A nanobody against a Paraburkholderia carboxypeptidase-like regulatory domain

The surface covered by this nanobody lay mainly along two strands of its target, a carboxypeptidase-like regulatory domain-containing protein from Paraburkholderia. It was a largely polar patch, with arginine, histidine and glutamate side chains close together. All structures and effects on binding described here came from computer prediction, not from laboratory measurement.

Target sequence: MNKYPLVLEFVGRTDAGNDYLADVPVTISDSHGKDLLSTKSDGPFMLVSLPHGRYVVTATYNGNTRHREVNITGTMHAHEIFAWPM

Starting nanobody sequence: QVQLQESGGGLVQAGGSLRLSCAVSGSISGINETGWYRQAPGKQREFVASILRLGITVYRDSVKGRFTISRDNAKNTVYLQMNSLKPEDTAVYYCNAEVRPSPGSPEYVDYWGQGTQVTVSS

A model of the two together, with the target as the first chain:
Amino acid sequence: MNKYPLVLEFVGRTDAGNDYLADVPVTISDSHGKDLLSTKSDGPFMLVSLPHGRYVVTATYNGNTRHREVNITGTMHAHEIFAWPM
Amino acid sequence: QVQLQESGGGLVQAGGSLRLSCAVSGSISGINETGWYRQAPGKQREFVASILRLGITVYRDSVKGRFTISRDNAKNTVYLQMNSLKPEDTAVYYCNAEVRPSPGSPEYVDYWGQGTQVTVSS
């Protein structure tokens, strides 16, 4: 966990709390829209190593697409949570 | 709470243009992303375009080069300029805002407009 600058988490929101999601399609692109990584998550967490820079992370669940702007620096770890209503 | 009101839909011939507007009101300071989805009858709702908090724009591949999203912060309004329209663009277009209630919050809340019909005749 600690050697990865970016952690992605995928949850569904229910009345009873959060359900963890798997097999979520994820794309990471640079700030110009060039796709750098396109995959599905294995489980509810995805650990990402990326060079310093600005990125957009895109994740889709049940037709609802969410984007996160992330800035990868040498001094910070980012944790981005994608949550969808279920 | 955030309220969204779409306008600008209508009937247009293929090759034509429309400009959709989404007026955003309420507690707007936590908006992370404002954008457009569309849904044709019998199909799953799909992402079209959005503008992120810091101004990065994102587009569905099939609309890149034809659609342009923009924001007027003074009017709290997001626009979708749709050029070179095709019959395949026919759908109800929904404005969506994703809101993070506080800067460090892991939680996000979606708000949706009521939709505006876009019909492109061949």
């Amino acid at each position: 966990m600690n050697k990865y600058p970016l952690v992605l988490e995928f949850v569904g929101r229910t009345d009873a709390g959060n359900d963890y999601l798997a097999d979520v399609p994820v794309t990471i692109s640079d700030s110009h829209g060039k796709d750098l990584l396109s995959t599905k998550s294995d489980g509810p967490f995805m650990l990402v190593s990326l060079p310093h820079g600005r990125y957009v992370v895109t994740a889709t669940y049940n037709g609802n697409t969410r984007h996160r702007e992330v800035n990868i620096t040498g001094t910070m770890h980012a944790h981005e949570i994608f949550a969808w209503p279920m | 709470q955030v309220q969204l009101q779409e306008s600008g839909g209508g009937l247009v011939q293929a090759g034509g243009s429309l400009r959709l507007s989404c007026a955003v009101s309420g507690s707007i300071s936590g908006i992370n992303e404002t954008g457009w989805y569309r849904q044709a009858p019998g199909k799953q709702r799909e992402f079209v375009a959005s503008i992120l908090r810091l101004g990065i724009t994102v587009y569905r591949d099939s609309v890149k080069g034809r659609f342009t999203i923009s924001r007027d912060n003074a009017k709290n309004t997001v626009y979708l300029q749709m050029n070179s329209l095709k019959p395949e663009d026919t759908a109800v277009y929904y404005c969506n805002a994703e809101v993070r209630p506080s800067p460090g919050s892991p939680e996000y809340v979606d708000y949706w407009g009521q939709g505006t019909q876009v019909t492109v005749s061949s």

Residues are numbered sequentially along each chain, not by an antibody convention. At the outset, the binder's CDR1 and CDR2 met the target's H67, with CDR2 also reaching V56 and E69. Framework residues lay against target N64 and T65, and CDR3 covered R66, R68 and I81. Each candidate was made from the current lead, initially this starting design, and compared with it.

For Y108→F, in CDR3, the prediction was that binding held steady. Phenylalanine rested against the target's R68 as tyrosine had, suggesting that the ring sufficed for this contact. The substitution was not kept.

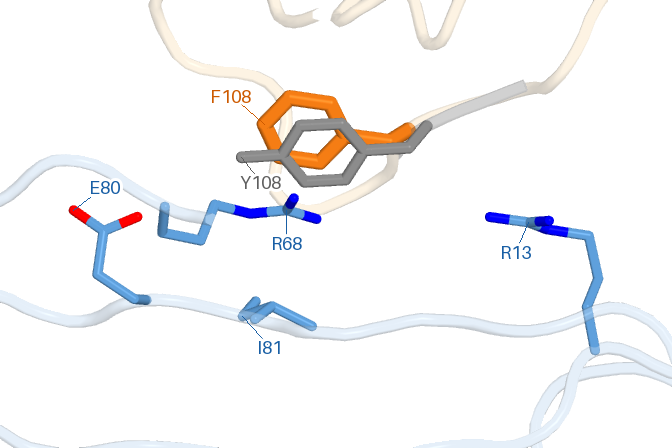
Y108→F beside target R13, R68, E80 and I81, with the old side chain gray, the new one orange and target residues blue. The close-ups each come from a single predicted structure, whose polar contacts are dashed; the description keeps to bonds found in a majority of the models.

Variant S50→H, in CDR2, showed essentially no change in predicted affinity. Serine had grazed the target's H67, and histidine only grazed T65. The pose shifted, adding CDR3 contacts with target H79 and I81 while separating binder I56 from target E69. The current lead stood.

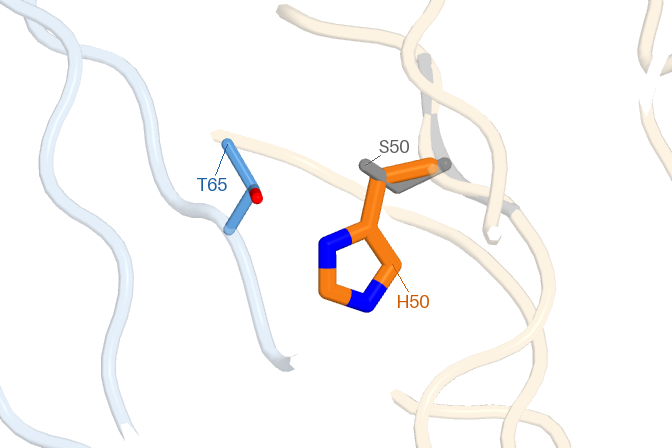
S50→H near target T65, with the old binder laid onto the new pose.

Modelled binding after P106→M was about the same. Either side chain at this CDR3 position lay against the target's hydrophobic I81, although binder L54 lost its packing on target E69. Methionine was not adopted.

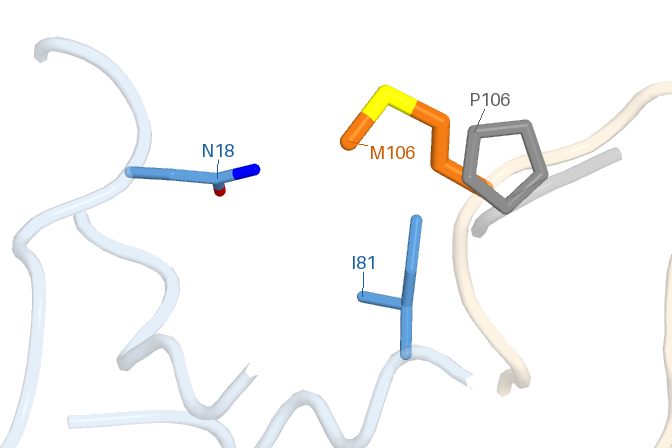
P106→M near target N18 and I81.

With V58→D, predicted binding improved. Valine in CDR2 had simply leaned on the target's H67, whereas aspartate also hydrogen-bonded to it, a pairing well suited to a carboxylate and an imidazole. Binder I56 left target V56 and E69, but binder P106 gained packing on H79 and a backbone hydrogen bond with I81, and binder Y108 bonded to E80. These distant changes may have contributed as well. The candidate became the current lead.

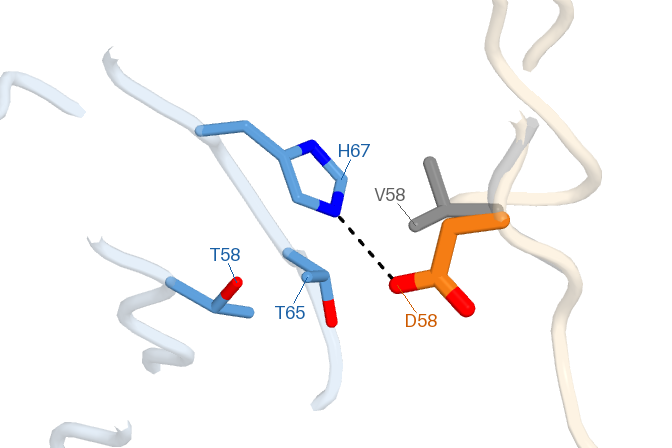
V58→D near target T58, T65 and H67, with the old binder laid onto the new pose.

The expected effect of Y108→R was weaker binding. Tyrosine had been packing on the target's R68 and hydrogen-bonding to E80 and, through its backbone, R13. Arginine formed a salt bridge with E80 and bonded to the backbone of H79, but brought positive charge close to R68. The pose shifted, and CDR1 lost its hydrogen bonds to target H67, though binder E33 gained salt bridges to R66 and R68. A neutral ring apparently suited this spot better, and tyrosine stayed.

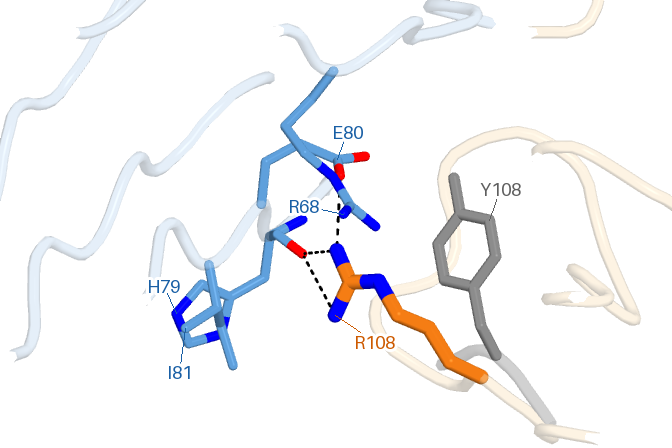
Y108→R near target R68, H79, E80 and I81, with the old binder laid onto the new pose.

For L54→T, the prediction was that binding improved. Leucine in CDR2 had only packed against the target's E69. Threonine kept that contact and added a hydrogen bond, probably because its hydroxyl offered the carboxylate a partner that a hydrocarbon could not. This substitution was carried forward.

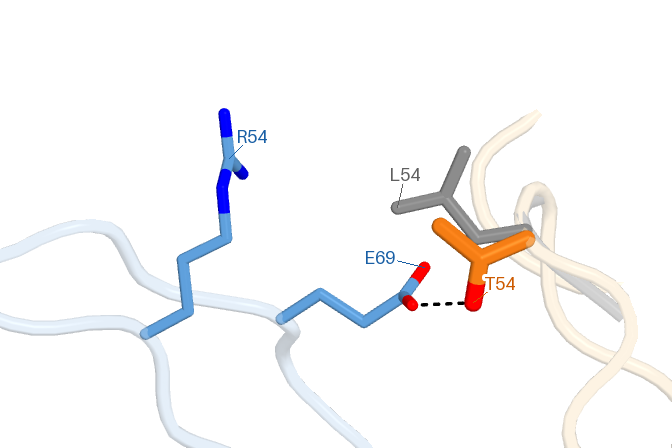
L54→T near target R54 and E69.

Variant E98→I showed a large loss in predicted affinity. The CDR3 glutamate had formed salt bridges with the target's R66 and R68. Isoleucine still touched R66 but could balance neither charge, which likely explained the loss. It was discarded.

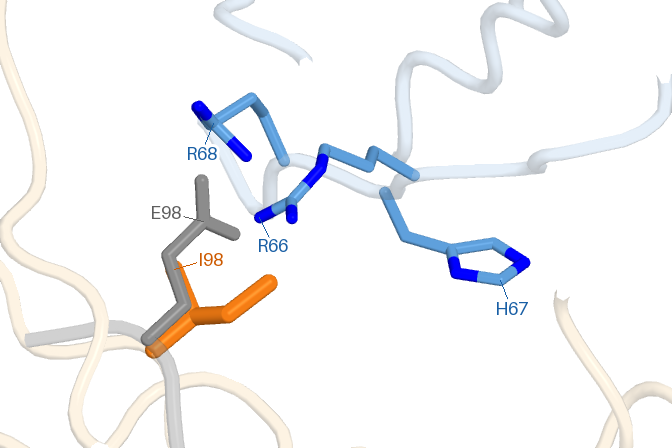
E98→I near target R66, H67 and R68.

Modelled binding after S50→Q was much as before. Where serine had brushed the target's H67, glutamine hydrogen-bonded to the backbone of T65. Binder E33 and Y37 gained polar contacts with target R66, but E33 lost contacts with H67 and binder F47 left T65. Gains and losses seemed to cancel, and serine remained.

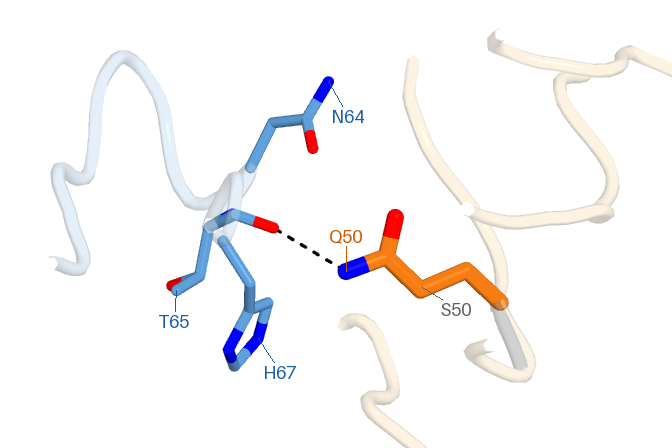
S50→Q near target N64, T65 and H67, with the old binder laid onto the new pose.

With L52→G, predicted binding suffered. The CDR2 leucine had lain across the target's H67 and E69, while glycine, lacking a side chain, made no lasting contact. Binder E33 and F47 also lost packing, and new contacts from binder Y37 evidently did not compensate. Glycine was rejected.

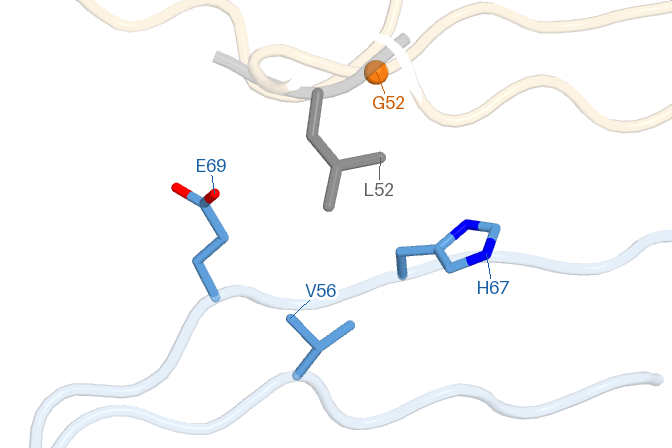
L52→G near target V56, H67 and E69.

The expected effect of L52→M was weaker binding. Methionine preserved the packing on target H67 and E69 and reached V56, while binder S50 gained a hydrogen bond to H67. The contacts did not explain the decline, though leucine's branched, less flexible shape may have fitted better. Leucine stayed.

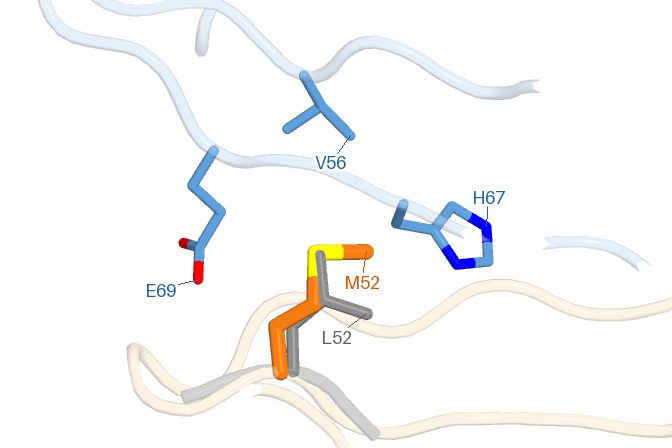
L52→M near target V56, H67 and E69.

For N32→A, in CDR1, the prediction was that binding improved. Asparagine had hydrogen-bonded to the backbone of the target's H67, whereas alanine merely skimmed E69. However, the backbone of binder T54 gained a hydrogen bond to E69, so the smaller residue may have let CDR2 settle more favorably. This candidate became the current lead.

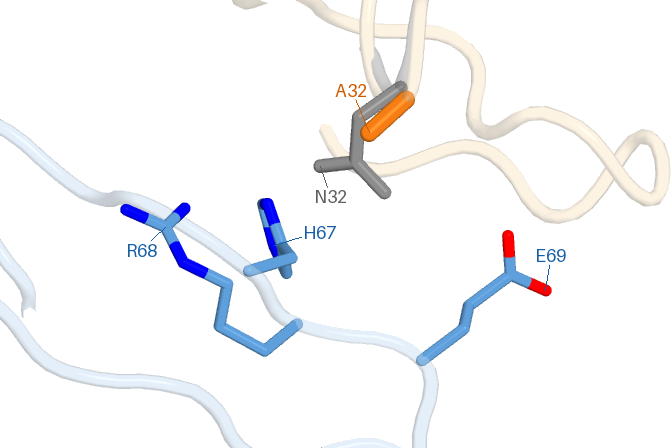
N32→A near target H67, R68 and E69.

Variant E107→R showed no real change in predicted affinity. Both side chains rested on the target's I81, so charge seemed to matter little at this CDR3 position. The reversal was not retained.

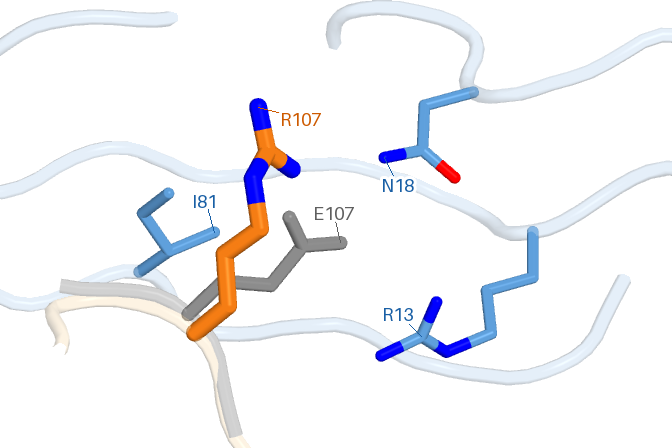
E107→R near target R13, N18 and I81.

Modelled binding after D58→S was sharply reduced. Aspartate had packed against and hydrogen-bonded to the target's H67, but the shorter serine scarcely reached H67 or T65. Binder L52, R53 and T54 also lost contacts with target E69, suggesting that aspartate helped hold the whole CDR2 loop in place. Aspartate was kept.

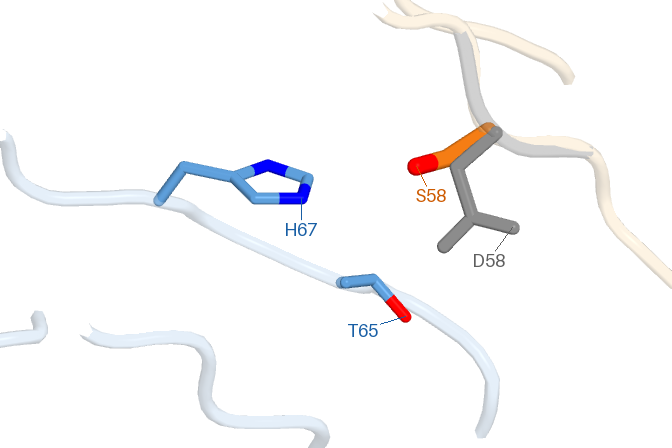
D58→S near target T65 and H67, with the old binder laid onto the new pose.

With E98→H, predicted binding suffered badly. The acid that paired with the target's R66 and R68 was gone, and no reliable bound arrangement emerged. Histidine is polar but carries no negative charge, so polarity alone appeared insufficient. The candidate was dropped.

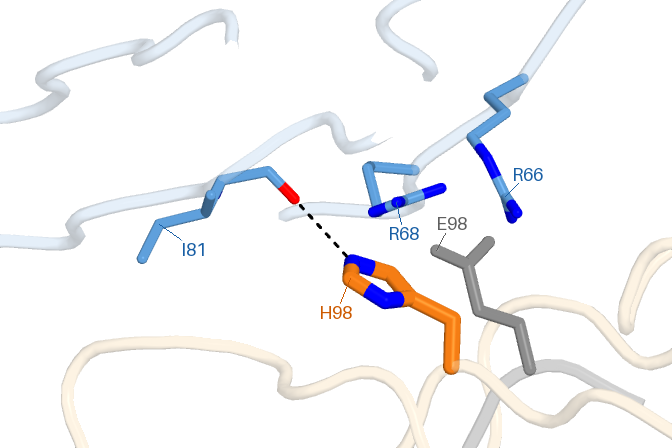
E98→H near target R66, R68 and I81.

The expected effect of T54→L was weaker binding. Restoring leucine preserved the packing and backbone hydrogen bond with the target's E69 but removed the side-chain bond. This supported the inference that the hydroxyl mattered, and threonine remained.

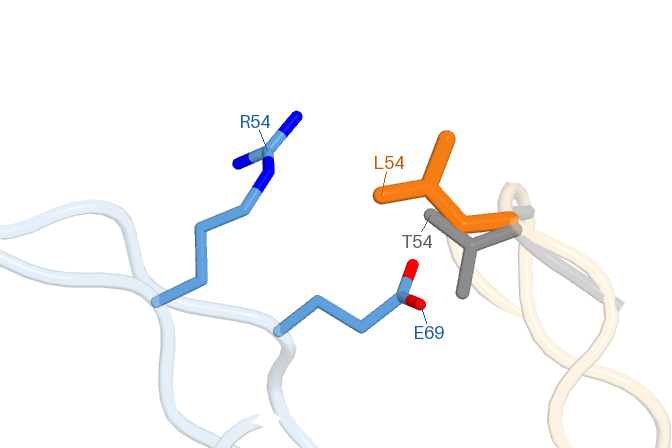
T54→L near target R54 and E69.

For E98→R, the prediction was that binding deteriorated greatly. A positive side chain replaced the partner of the target's R66 and R68, and the complex could not be modelled with confidence. Repulsion was plausible, but the loss of negative charge was what all the replacements here shared. Glutamate stayed.

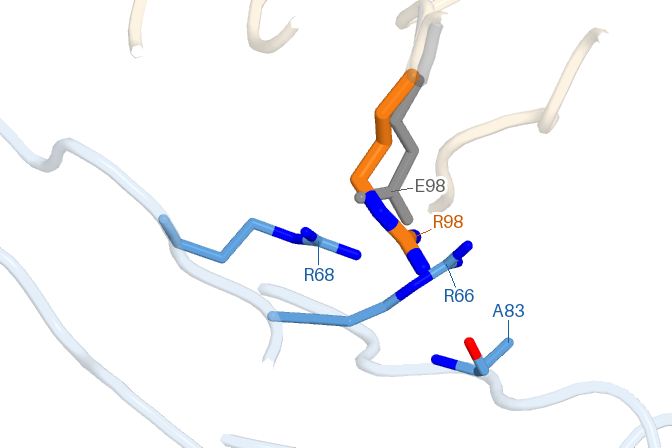
E98→R near target R66, R68 and A83, with the variant laid onto the earlier design's pose.

Variant P106→R showed a loss in predicted affinity. Arginine packed on the target's H79 and I81, as proline had, and hydrogen-bonded to H79. Yet the backbone bond with I81 disappeared, as did the packing of binder Y108 on target E80. Arginine may have disturbed the loop's fit along this strand, and it was not kept.

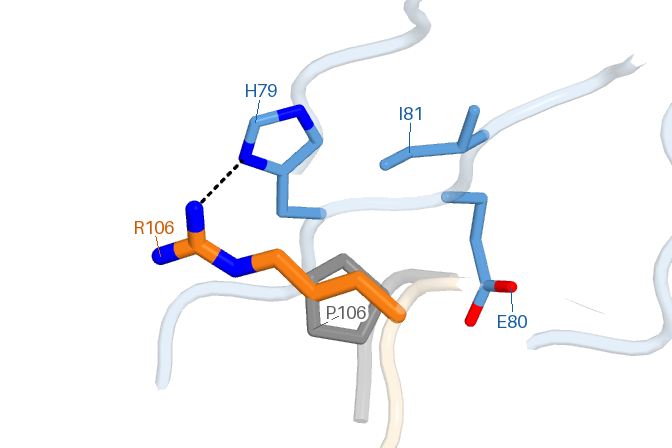
P106→R near target H79, E80 and I81.

Modelled binding after R100→M was much weaker. This CDR3 arginine, close to the target's like-charged R68 in the starting design, formed a salt bridge with E80 in the current lead. Methionine found no stable partner, and the backbone bonds from binder R53 and T54 to target E69 also vanished, despite some new framework contacts. The charge pair seemed to steady the wider interface, and arginine was retained.

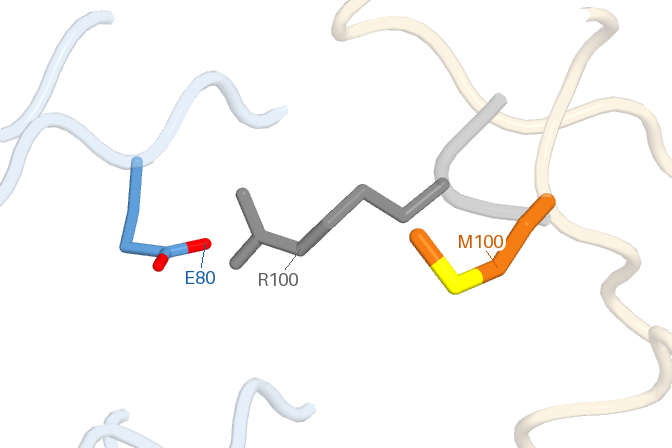
R100→M near target E80.

The best design overall carried N32→A + L54→T + V58→D. It was predicted to bind far better than the starting nanobody, with a confidently modelled interface.

Final nanobody sequence: QVQLQESGGGLVQAGGSLRLSCAVSGSISGIAETGWYRQAPGKQREFVASILRTGITDYRDSVKGRFTISRDNAKNTVYLQMNSLKPEDTAVYYCNAEVRPSPGSPEYVDYWGQGTQVTVSS

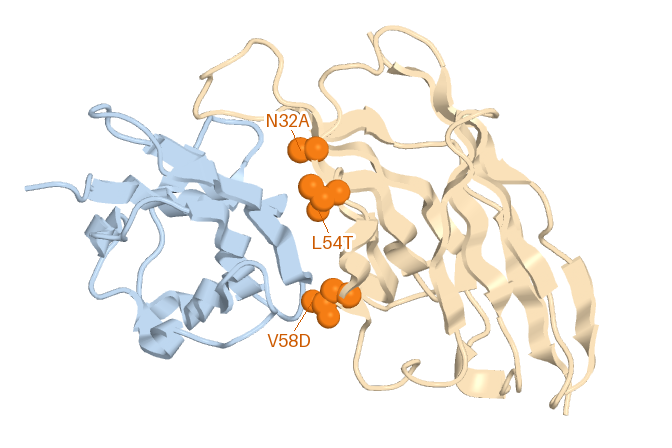
The whole final complex, with the target pale blue, the binder pale orange and the side chains that differ from the start shown as orange spheres.

The predictions favored, above all, a binder that matched this target's charges and hydrogen-bonding groups. Glutamate at binder position 98 paired with target R66 and R68, supported by D110 at R66, while arginine at 100 met E80. Target H67 was best served by aspartate at 58, alongside binder E33, and target E69 by threonine at 54. Around these polar anchors, the models favored leucine at 52 across H67 and E69, a small alanine at 32, an aromatic ring at 108 against R68, and proline at 106 beside H79 and I81, where methionine had been comparable in the starting design. Positions 50 and 107 tolerated the substitutions tried.

The changes predicted to be worth avoiding were removing the charge at 98 or 100, shortening 58 to serine, returning 54 to leucine, replacing leucine 52 with glycine or methionine, and placing arginine at 106 or 108.